# Nanobody design against a Phycisphaerales anti-sigma factor antagonist

A serine near the start of a helix offered both its hydroxyl and its backbone for hydrogen bonding at this site. It belonged to the target, an anti-sigma factor antagonist from Phycisphaerales, possibly represented here by a single domain. The binder was a 112-residue nanobody.

Target sequence: MQMQVIDRPDGLTQIKLIGSLDIGGTGEIDMKFQGAVTSAREHAIVDMTEVDFISSLGMRIFVESAKALKRTDHKLILVGCNANVKTALNHARLEQLMELVDSEEDAMAVLA

Starting nanobody: EVQLVESGGGLVQAGGSLRLSCVASGIDIGNILVAWYRQPPGNERDWVATILFGFILYADSVKGRFTVSRDNAKNTLYLQMNSLEPEDTATYYCWDQDYQIWGQGTLVTVSS

Structure prediction before any mutation:
């Protein structure tokens, strides 16, 4: 699991995740992800286009981040989840805590 | 082998209460995302509640009436159902996110 922080000029936090959010992969990025999302006090966009799987532990970091962002009236937006990841998040009903969108354009529309 | 087994269903009058159990084997219920679903007769499965570690979500239709709890020593998830209504009549299932398995279900019938 790899995590990249993407520089943006517009006061948004953007993160790209690559690989599997299984127990091991989530453990590799957990602290970095939460630090990046919570310290910025900005809306957060997570590029999920290269994420193939999400476990319960992977969902926990998104739930914790979404709750932290909500305290400062900010959103967590997941972009480009594949069918399996989206199905898992929908079955868990986590779309109630975060926005699931297909593209960055759709993410910007949510924030408008 | 991972299994989920629901129990505690039965016939109850409107306004009554039941407690359902979901006993897990082959996995630790405290470390996974588990959801309660229900399937009314002749209808599709509807989401009821999700538990992920200490985080709990409820469907609007059951919020305030149903409570999820966990007993880690028994590897068991509970659904306490109070103020039952006829529309709560359904087969109730627990579902595990990490193995994506369902239990066999337990029938709850609420008479008017």
């Amino acid at each position: 699991m790899q995590m990249q922080v993407i520089d943006r000029p517009d006061g948004l936090t953007q993160i790209k995740l690559i690989g599997s959010l299984d127990i091991g992969g989530t453990g590799e990025i957990d602290m970095k992800f939460q630090g990046a999302v919570t310290s910025a006090r900005e809306h957060a966009i997570v590029d999920m286009t290269e994420v193939d799987f999400i476990s319960s532990l992977g969902m926990r970091i998104f739930v914790e981040s979404a709750k932290a962002l909500k305290r400062t009236d900010h959103k967590l937006i997941l972009v480009g989840c594949n069918a399996n990841v989206k199905t898992a998040l929908n079955h868990a009903r986590l779309e109630q805590l975060m926005e699931l969108v297909d593209s960055e354009e759709d993410a910007m529309a949510v924030l408008a | 082998e991972v299994q989920l087994v629901e129990s505690g269903g039965g016939l109850v009058q409107a306004g009554g209460s039941l407690r359902l159990s979901c006993v897990a084997s082959g996995i630790d219920i405290g470390n996974i995302l588990v959801a309660w679903y229900r399937q009314p007769p002749g209808n599709e499965r509807d989401w009821v509640a999700t538990i992920l570690f200490g985080f709990i979500l409820y469907a609007d239709s059951v919020k305030g009436r149903f409570t999820v709890s966990r007993d880690n020593a028994k590897n068991t998830l509970y659904l306490q159902m109070n103020s039952l209504e006829p529309e709560d009549t359904a087969t109730y299932y627990c579902w595990d996110q990490d193995y994506q398995i369902w239990g066999q279900g337990t029938l709850v019938t609420v008479s008017s």

All structures were modelled, and every outcome reflects a computed assessment of the interface rather than a measured affinity. Numbering runs sequentially along each chain, without an antibody scheme, and residues are the nanobody's unless marked as the target's. Each step mutated the baseline, the best design up to that point.

## CDR1 and the central helix face

Step 1 was I32M + L33V + L52Q. I32 grazed target S56, L33 made a backbone hydrogen bond to it and touched target A92, and L52 lay against target S56, M59 and R60. The variant scored far below the baseline and had no reliable binding pose. A polar glutamine may have been a poor fit beside the target's methionine.

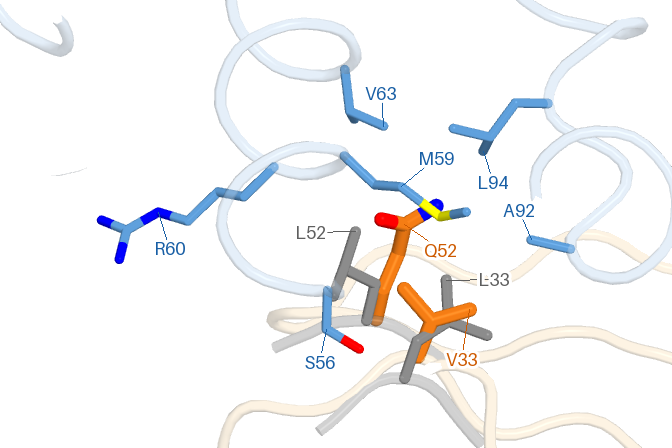
L52Q and L33V near target S56, M59, R60 and A92, with old side chains gray, new ones orange and target residues blue. Here and below, any dashes link polar atoms that lie close in one sampled model; the description keeps to bonds found in a majority of the models.

Step 2, I32A + L33T + L57W, changed the same two CDR1 positions and a CDR2 leucine that skimmed target A92, R93, L94, Q96 and L97. Predicted affinity increased, and this became the baseline. W57 hydrogen-bonded to the backbone of target A92 and R93 and covered target L94, Q96 and L97, while T33 added a hydrogen bond to target S56. An indole offers both a donor and a broad nonpolar face, though its share of the gain was not isolated.

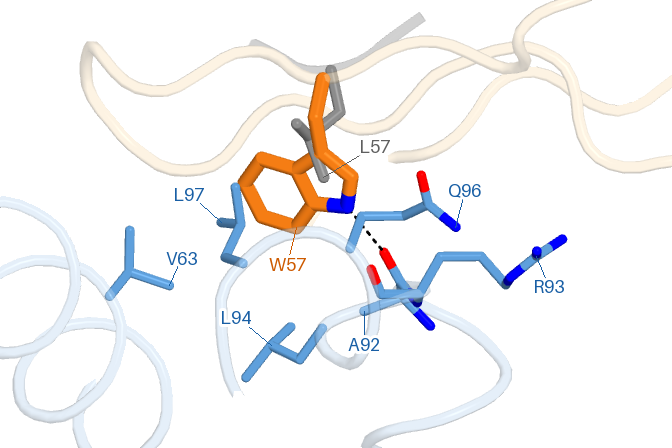
L57W beside target A92, R93, L94, Q96 and L97.

## CDR2 and CDR3 around target S56

Step 3 combined L52R + F53A + W95V + D98E. L52 sat along target S56, M59, R60 and V63, F53 against target R60, and W95 against target H91, while D98 hydrogen-bonded to the backbone and side chain of target S56. Predicted affinity was far lower, with no dependable pose. Shrinking two aromatics and placing an arginine near target R60 were both plausible costs.

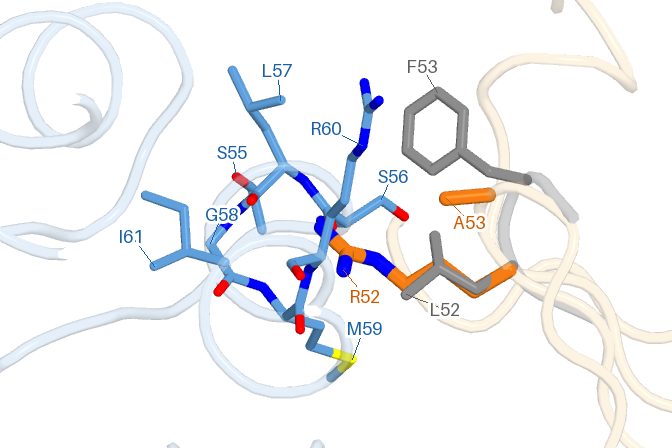
L52R and F53A, overlaid on the earlier pose, near target S56, M59 and R60.

In step 4, T33V + F55G + D98T replaced two hydrogen-bonding partners of target S56 and the ring resting on target V63, E64 and K67. The result scored far below the baseline, and its placement was uncertain. Valine has no hydroxyl and glycine no side chain, so both polar and nonpolar contacts were probably lost.

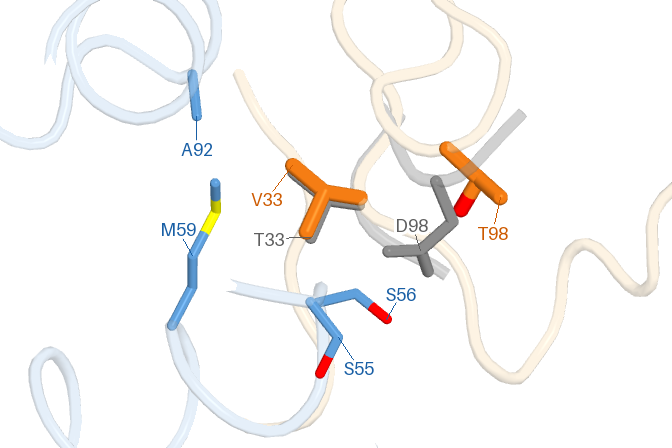
T33V and D98T near target S55, S56 and M59.

Step 5 was T33L + F53M + Q97A. T33 hydrogen-bonded to target S56, F53 touched target R60, and Q97 bonded to target I54 and S56 while touching target M59. Predicted affinity was higher, and all three mutations were carried forward. L33 settled against target M59 and A92, M53 still met target R60, and A97 only brushed target M59. Nonpolar contact around the methionine may have outweighed the lost hydrogen bonds, which can be worth little when water could supply them instead.

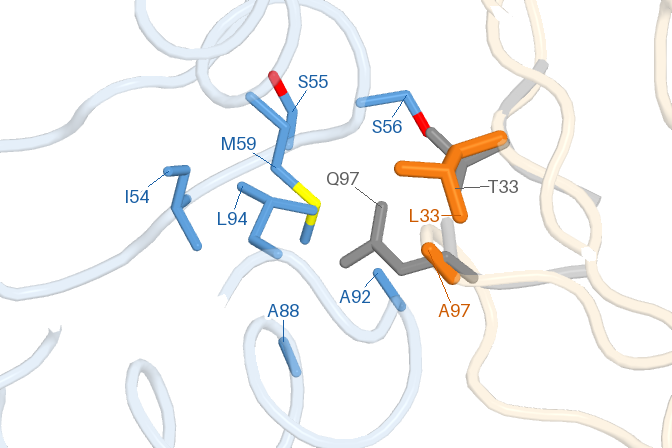
T33L and Q97A near target I54, S56, M59 and A92.

## The target A92–L97 patch and neighbouring contacts

Step 6 tried D28N + V34M + I56T + W57L. Only W57 had steady contacts, covering target V63, L94, Q96 and L97 and bonding to the backbone of target A92 and R93. Predicted affinity was essentially unchanged, so the baseline stayed. Leucine merely skimmed the patch, while F55 gained target L97 and may have partly compensated. The tryptophan's hydrogen bonds were apparently dispensable here.

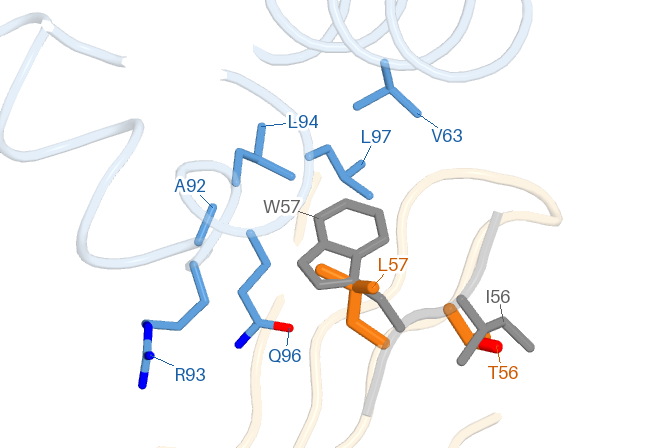
W57L and I56T, with target V63, A92, R93 and L97.

Step 7, L33F + T50E + L52G, altered both leucines touching target M59 and the threonine bonded to the backbone of target A92. It scored far below the baseline and yielded no trustworthy pose. Glutamate normally cannot donate a hydrogen bond to a backbone carbonyl, and resizing both leucines may have spoiled the fit.

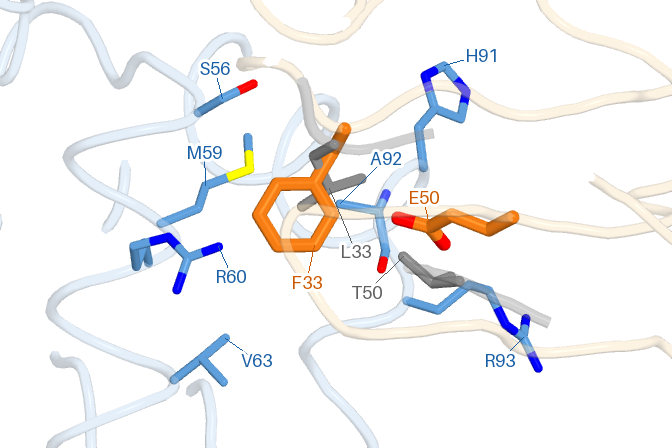
L33F and T50E near target M59, H91 and A92.

Step 8 made N31L + M53R + D98S. N31 grazed target S56, D98 bonded to its backbone and side chain, and M53 touched target R60. Predicted affinity decreased sharply. R53 formed a salt bridge with target E64 but sat close to the like charge of target R60, and S98 kept only the side-chain bond to target S56. Repulsion and the lost backbone bond could each have contributed.

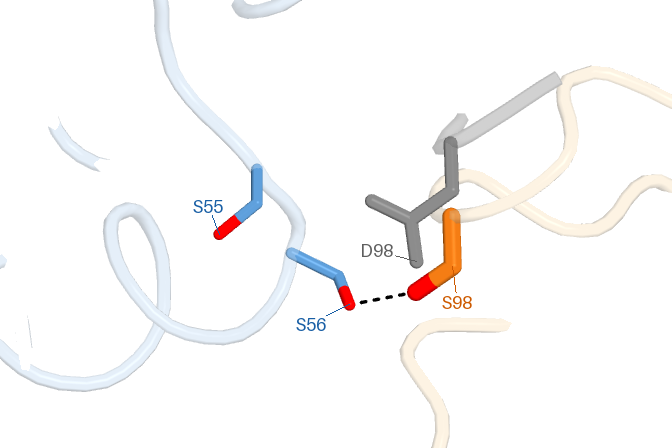
D98S beside target S55 and S56.

Step 9 was A32N + M53F + W57F + A97Q. A32 and A97 lightly touched target S56 and M59 respectively, M53 met target R60, and W57 spanned the patch around target L94. The variant scored far below the baseline. F53 added target L57 and Q97 regained its hydrogen bonds, but L33 lost target M59 and F57 touched only target L97. Since leucine had been tolerated at 57, lost indole hydrogen bonds alone were an unlikely explanation.

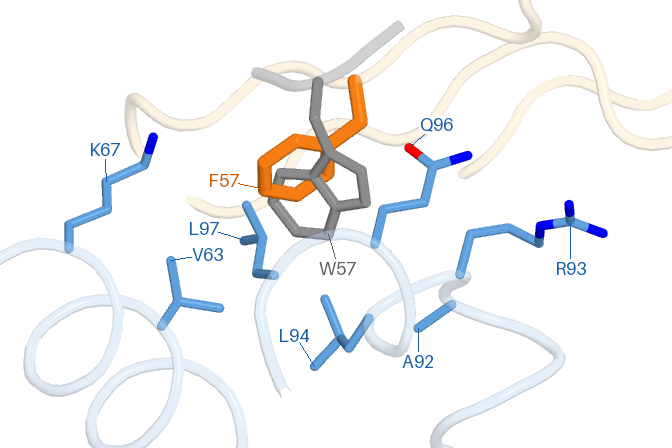
W57F near target A92, R93, L94 and L97.

In step 10, A35G + T50I + A97P changed alanines lying lightly against target H91 and M59, plus the threonine bonded to target A92. Predicted affinity was much lower, and the complex could not be modelled with confidence. Isoleucine lacks the hydroxyl, and glycine and proline may have disturbed the backbone.

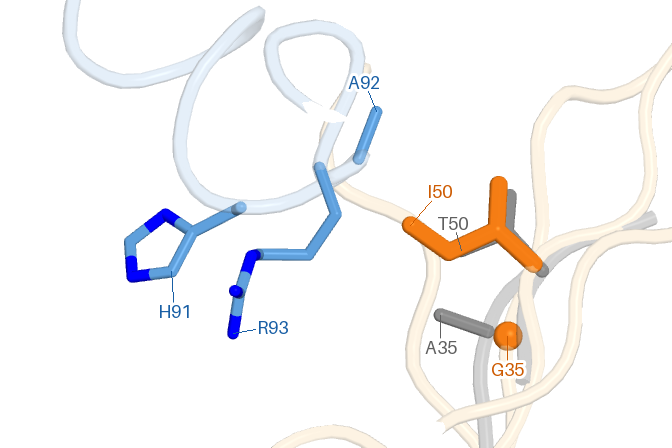
T50I and A35G, superimposed on the earlier pose, near target H91, A92 and R93.

Step 11, T50F + A97V + D98G, replaced the hydrogen-bonding partners of target A92 and S56 and the alanine near target M59. A large decrease in predicted affinity followed, with no credible pose. Removing polar contacts on both sides of the site was a likely cause.

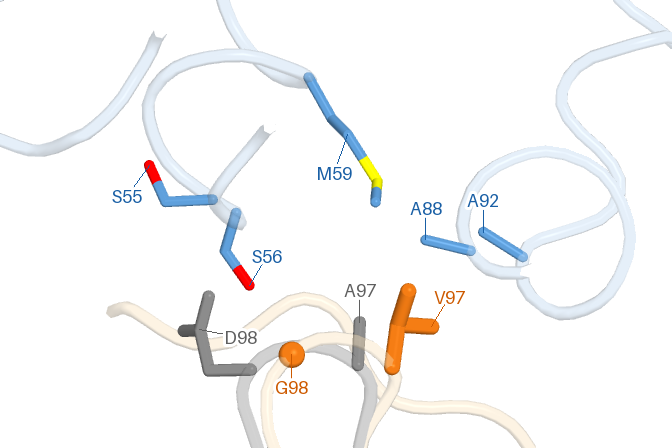
D98G and A97V, laid onto the earlier pose, near target S55, S56 and M59.

## The CDR2 turn and its flanks

Step 12 was D28T + A32H + M53F + G54S. D28 and G54 had no lasting contacts, A32 grazed target S56, and M53 touched target R60. The variant scored above the baseline and replaced it. F53 reached target L57 as well as R60, and L52 regained target S56, while the other mutated positions added no contacts. The broader ring may have helped, although M53F had also been part of the decrease in step 9.

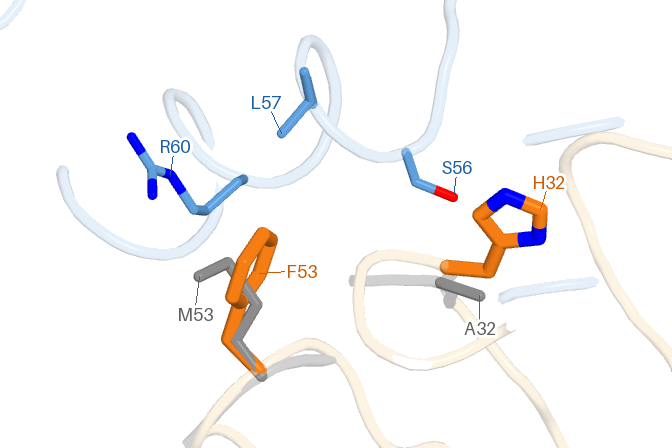
M53F and A32H near target S56, L57 and R60.

Step 13 combined N31D + L52P + W57L + D98N. N31, L52 and D98 all met target S56, L52 also touched target M59 and R60, and W57 covered the target A92–L97 patch. Predicted affinity was far lower and the pose unreliable. Given step 6, proline in CDR2 or the loss of D98's charge seemed likelier causes than W57L.

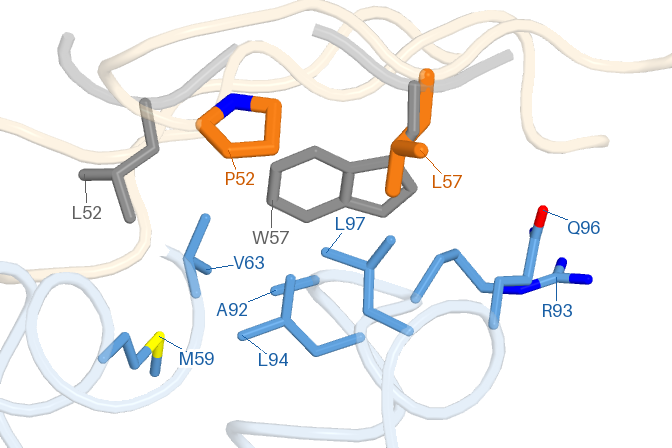
W57L and L52P near target M59, V63, A92 and L97.

Step 14, F53Y + W57R + D98T, changed the ring against target L57 and R60, the indole along target R93, and the aspartate at target S56. It scored far below the baseline, without a convincing pose. Arginine may have been unwelcome beside target R93 and the nearby leucines, and the carboxylate was also gone.

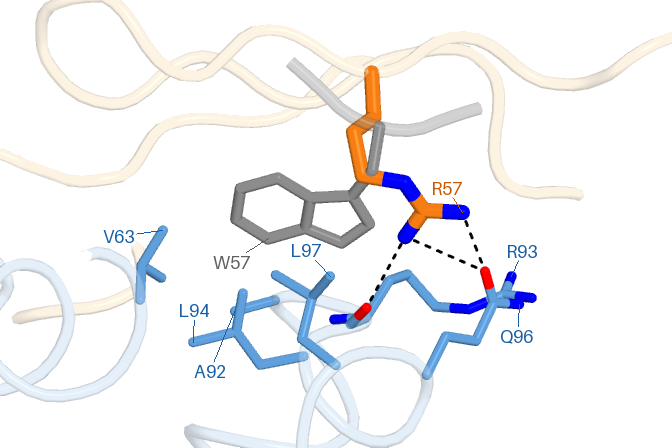
W57R near target R93, L94 and L97.

Step 15 tried N31I + F53M + S54R + W57L. N31 brushed target S56, S54 had no steady partner, F53 touched target L57 and R60, and W57 lay across target R93–L97. The variant scored about level with the baseline, which was retained. M53 and L57 made only faint contacts, but F55 gained target L97, and Q100 bonded to the backbone of target N84 and touched target T87. These gains may have offset the losses.

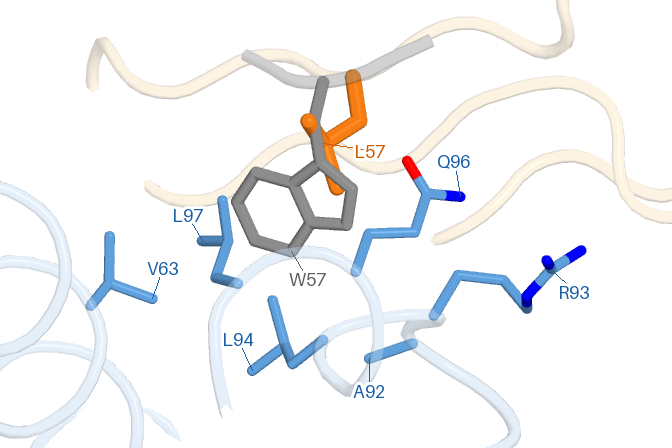
W57L beside target A92, R93, L94 and Q96.

Step 16 was W57F + A97Q + Y99N. W57 bonded to the backbone of target A92 and R93, A97 skimmed target S56 and M59, and Y99 had no regular contact. Predicted affinity decreased greatly. As in step 9, F57 touched only target L97 and Q97 bonded to target I54 and S56. The shared pair of mutations was suspect, but neither was tested alone.

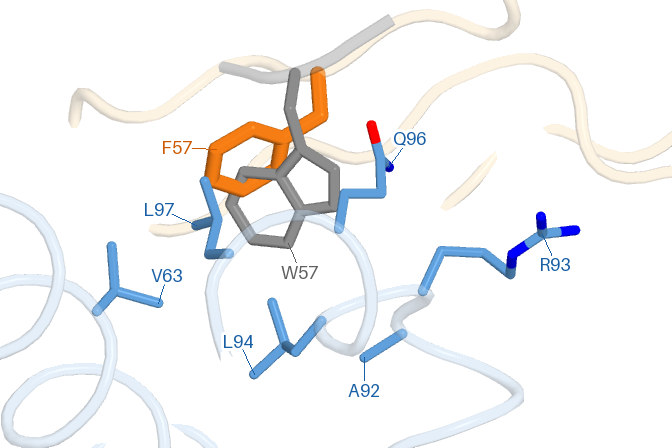
W57F with target V63, A92, R93 and L97.

## The target R60–K67 helix and the adjoining patch

In step 17, L52F + F55M + D98S altered the leucine against target S56, M59 and R60, the ring on target V63, E64 and K67, and the aspartate bonded to target S56. Predicted affinity was far lower, and no pose was well supported. Phenylalanine may have fitted poorly at 52, though D98S had already accompanied a large decrease.

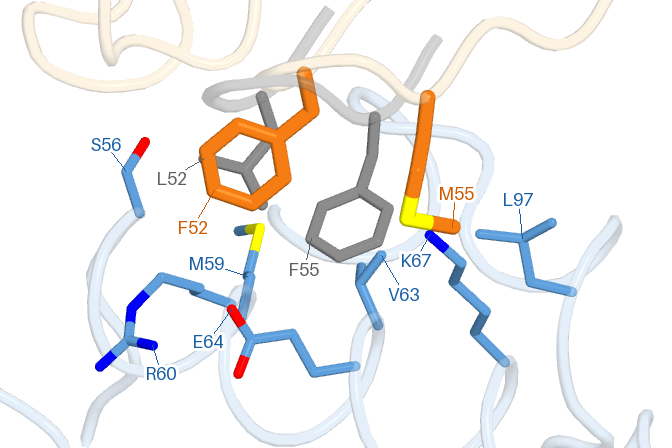
L52F and F55M along target M59, R60, V63 and K67.

Step 18 made T50I + F53I + F55D. T50 bonded to target A92, F53 touched target L57 and R60, and F55 covered target V63, E64 and K67. The variant scored below the baseline. I50 lay against target A92 and R93 without a hydrogen bond, I53 kept only target R60, and W57 lost its bond to target R93. D55 formed a salt bridge with target K67, but such pairs often gain little near solvent, and this one apparently did not repay the losses.

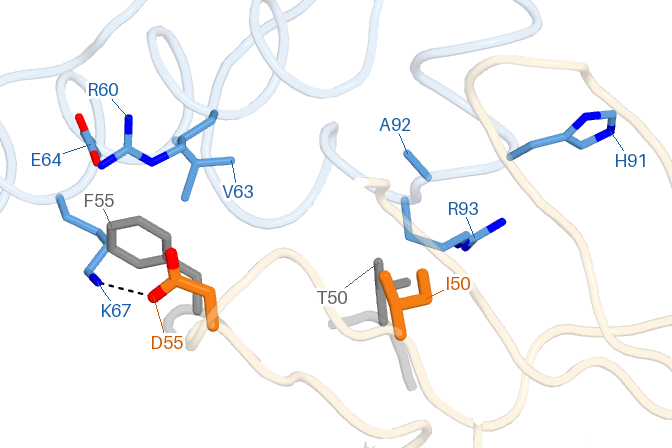
F55D and T50I near target V63, K67, A92 and R93.

Step 19 was L33D + F53T + W57F + Y58W. L33 met target S56, M59 and A92, F53 met target L57 and R60, W57 covered target R93–L97, and Y58 grazed target Q96. Predicted affinity was much lower, with the binding mode unresolved. Burying an aspartate beside target M59 was one plausible penalty among several.

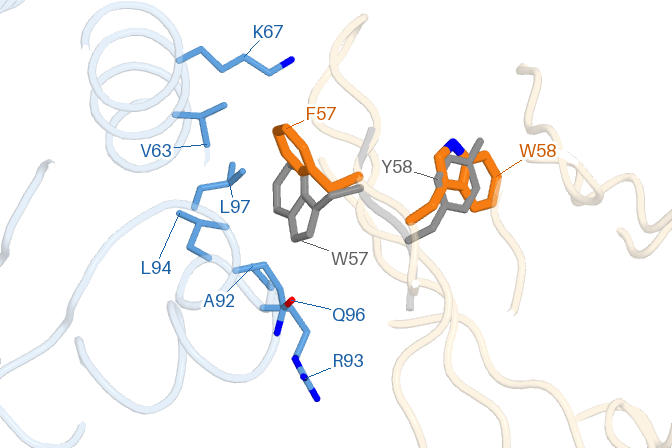
W57F and Y58W near target R93, Q96 and L97.

## The interface as a whole

The best design came from step 12 and differed from the start by D28T + I32H + G54S + L57W + Q97A. It scored far above the starting nanobody, with a moderately confident predicted interface.

Final nanobody: EVQLVESGGGLVQAGGSLRLSCVASGITIGNHLVAWYRQPPGNERDWVATILFSFIWYADSVKGRFTVSRDNAKNTLYLQMNSLEPEDTATYYCWDADYQIWGQGTLVTVSS

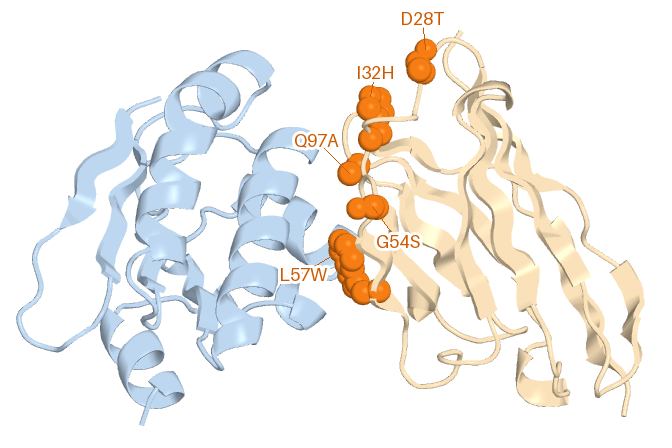
The final complex, with the target pale blue, the binder pale orange and side chains that differ from the start as orange spheres.

Mutations always came in groups, so the preferences at individual positions remain inferences. The predictions favored a nonpolar centre flanked by two polar anchors: aspartate at 98 for target S56, and threonine at 50 for the backbone of target A92. Between them, L33 and L52 enclosed target M59, with a small alanine at 97. Every variant that replaced T50, L52, F55 or D98 scored below its baseline.

Around that centre, the predictions favored phenylalanine at 55 over target V63, and phenylalanine or methionine at 53 against target R60. Tryptophan at 57 covered the target A92–L97 patch most fully, although variants with leucine scored similarly. Y37, W47 and W95 also contacted target H91, R93 or Q96, but were little tested or untested.

The predictions disfavored variants that placed charge beside target M59, arginine near target R60 or R93, or W57F together with A97Q. On this surface they generally favored keeping close nonpolar contact and the two anchors over trading them for new salt bridges or hydrogen bonds.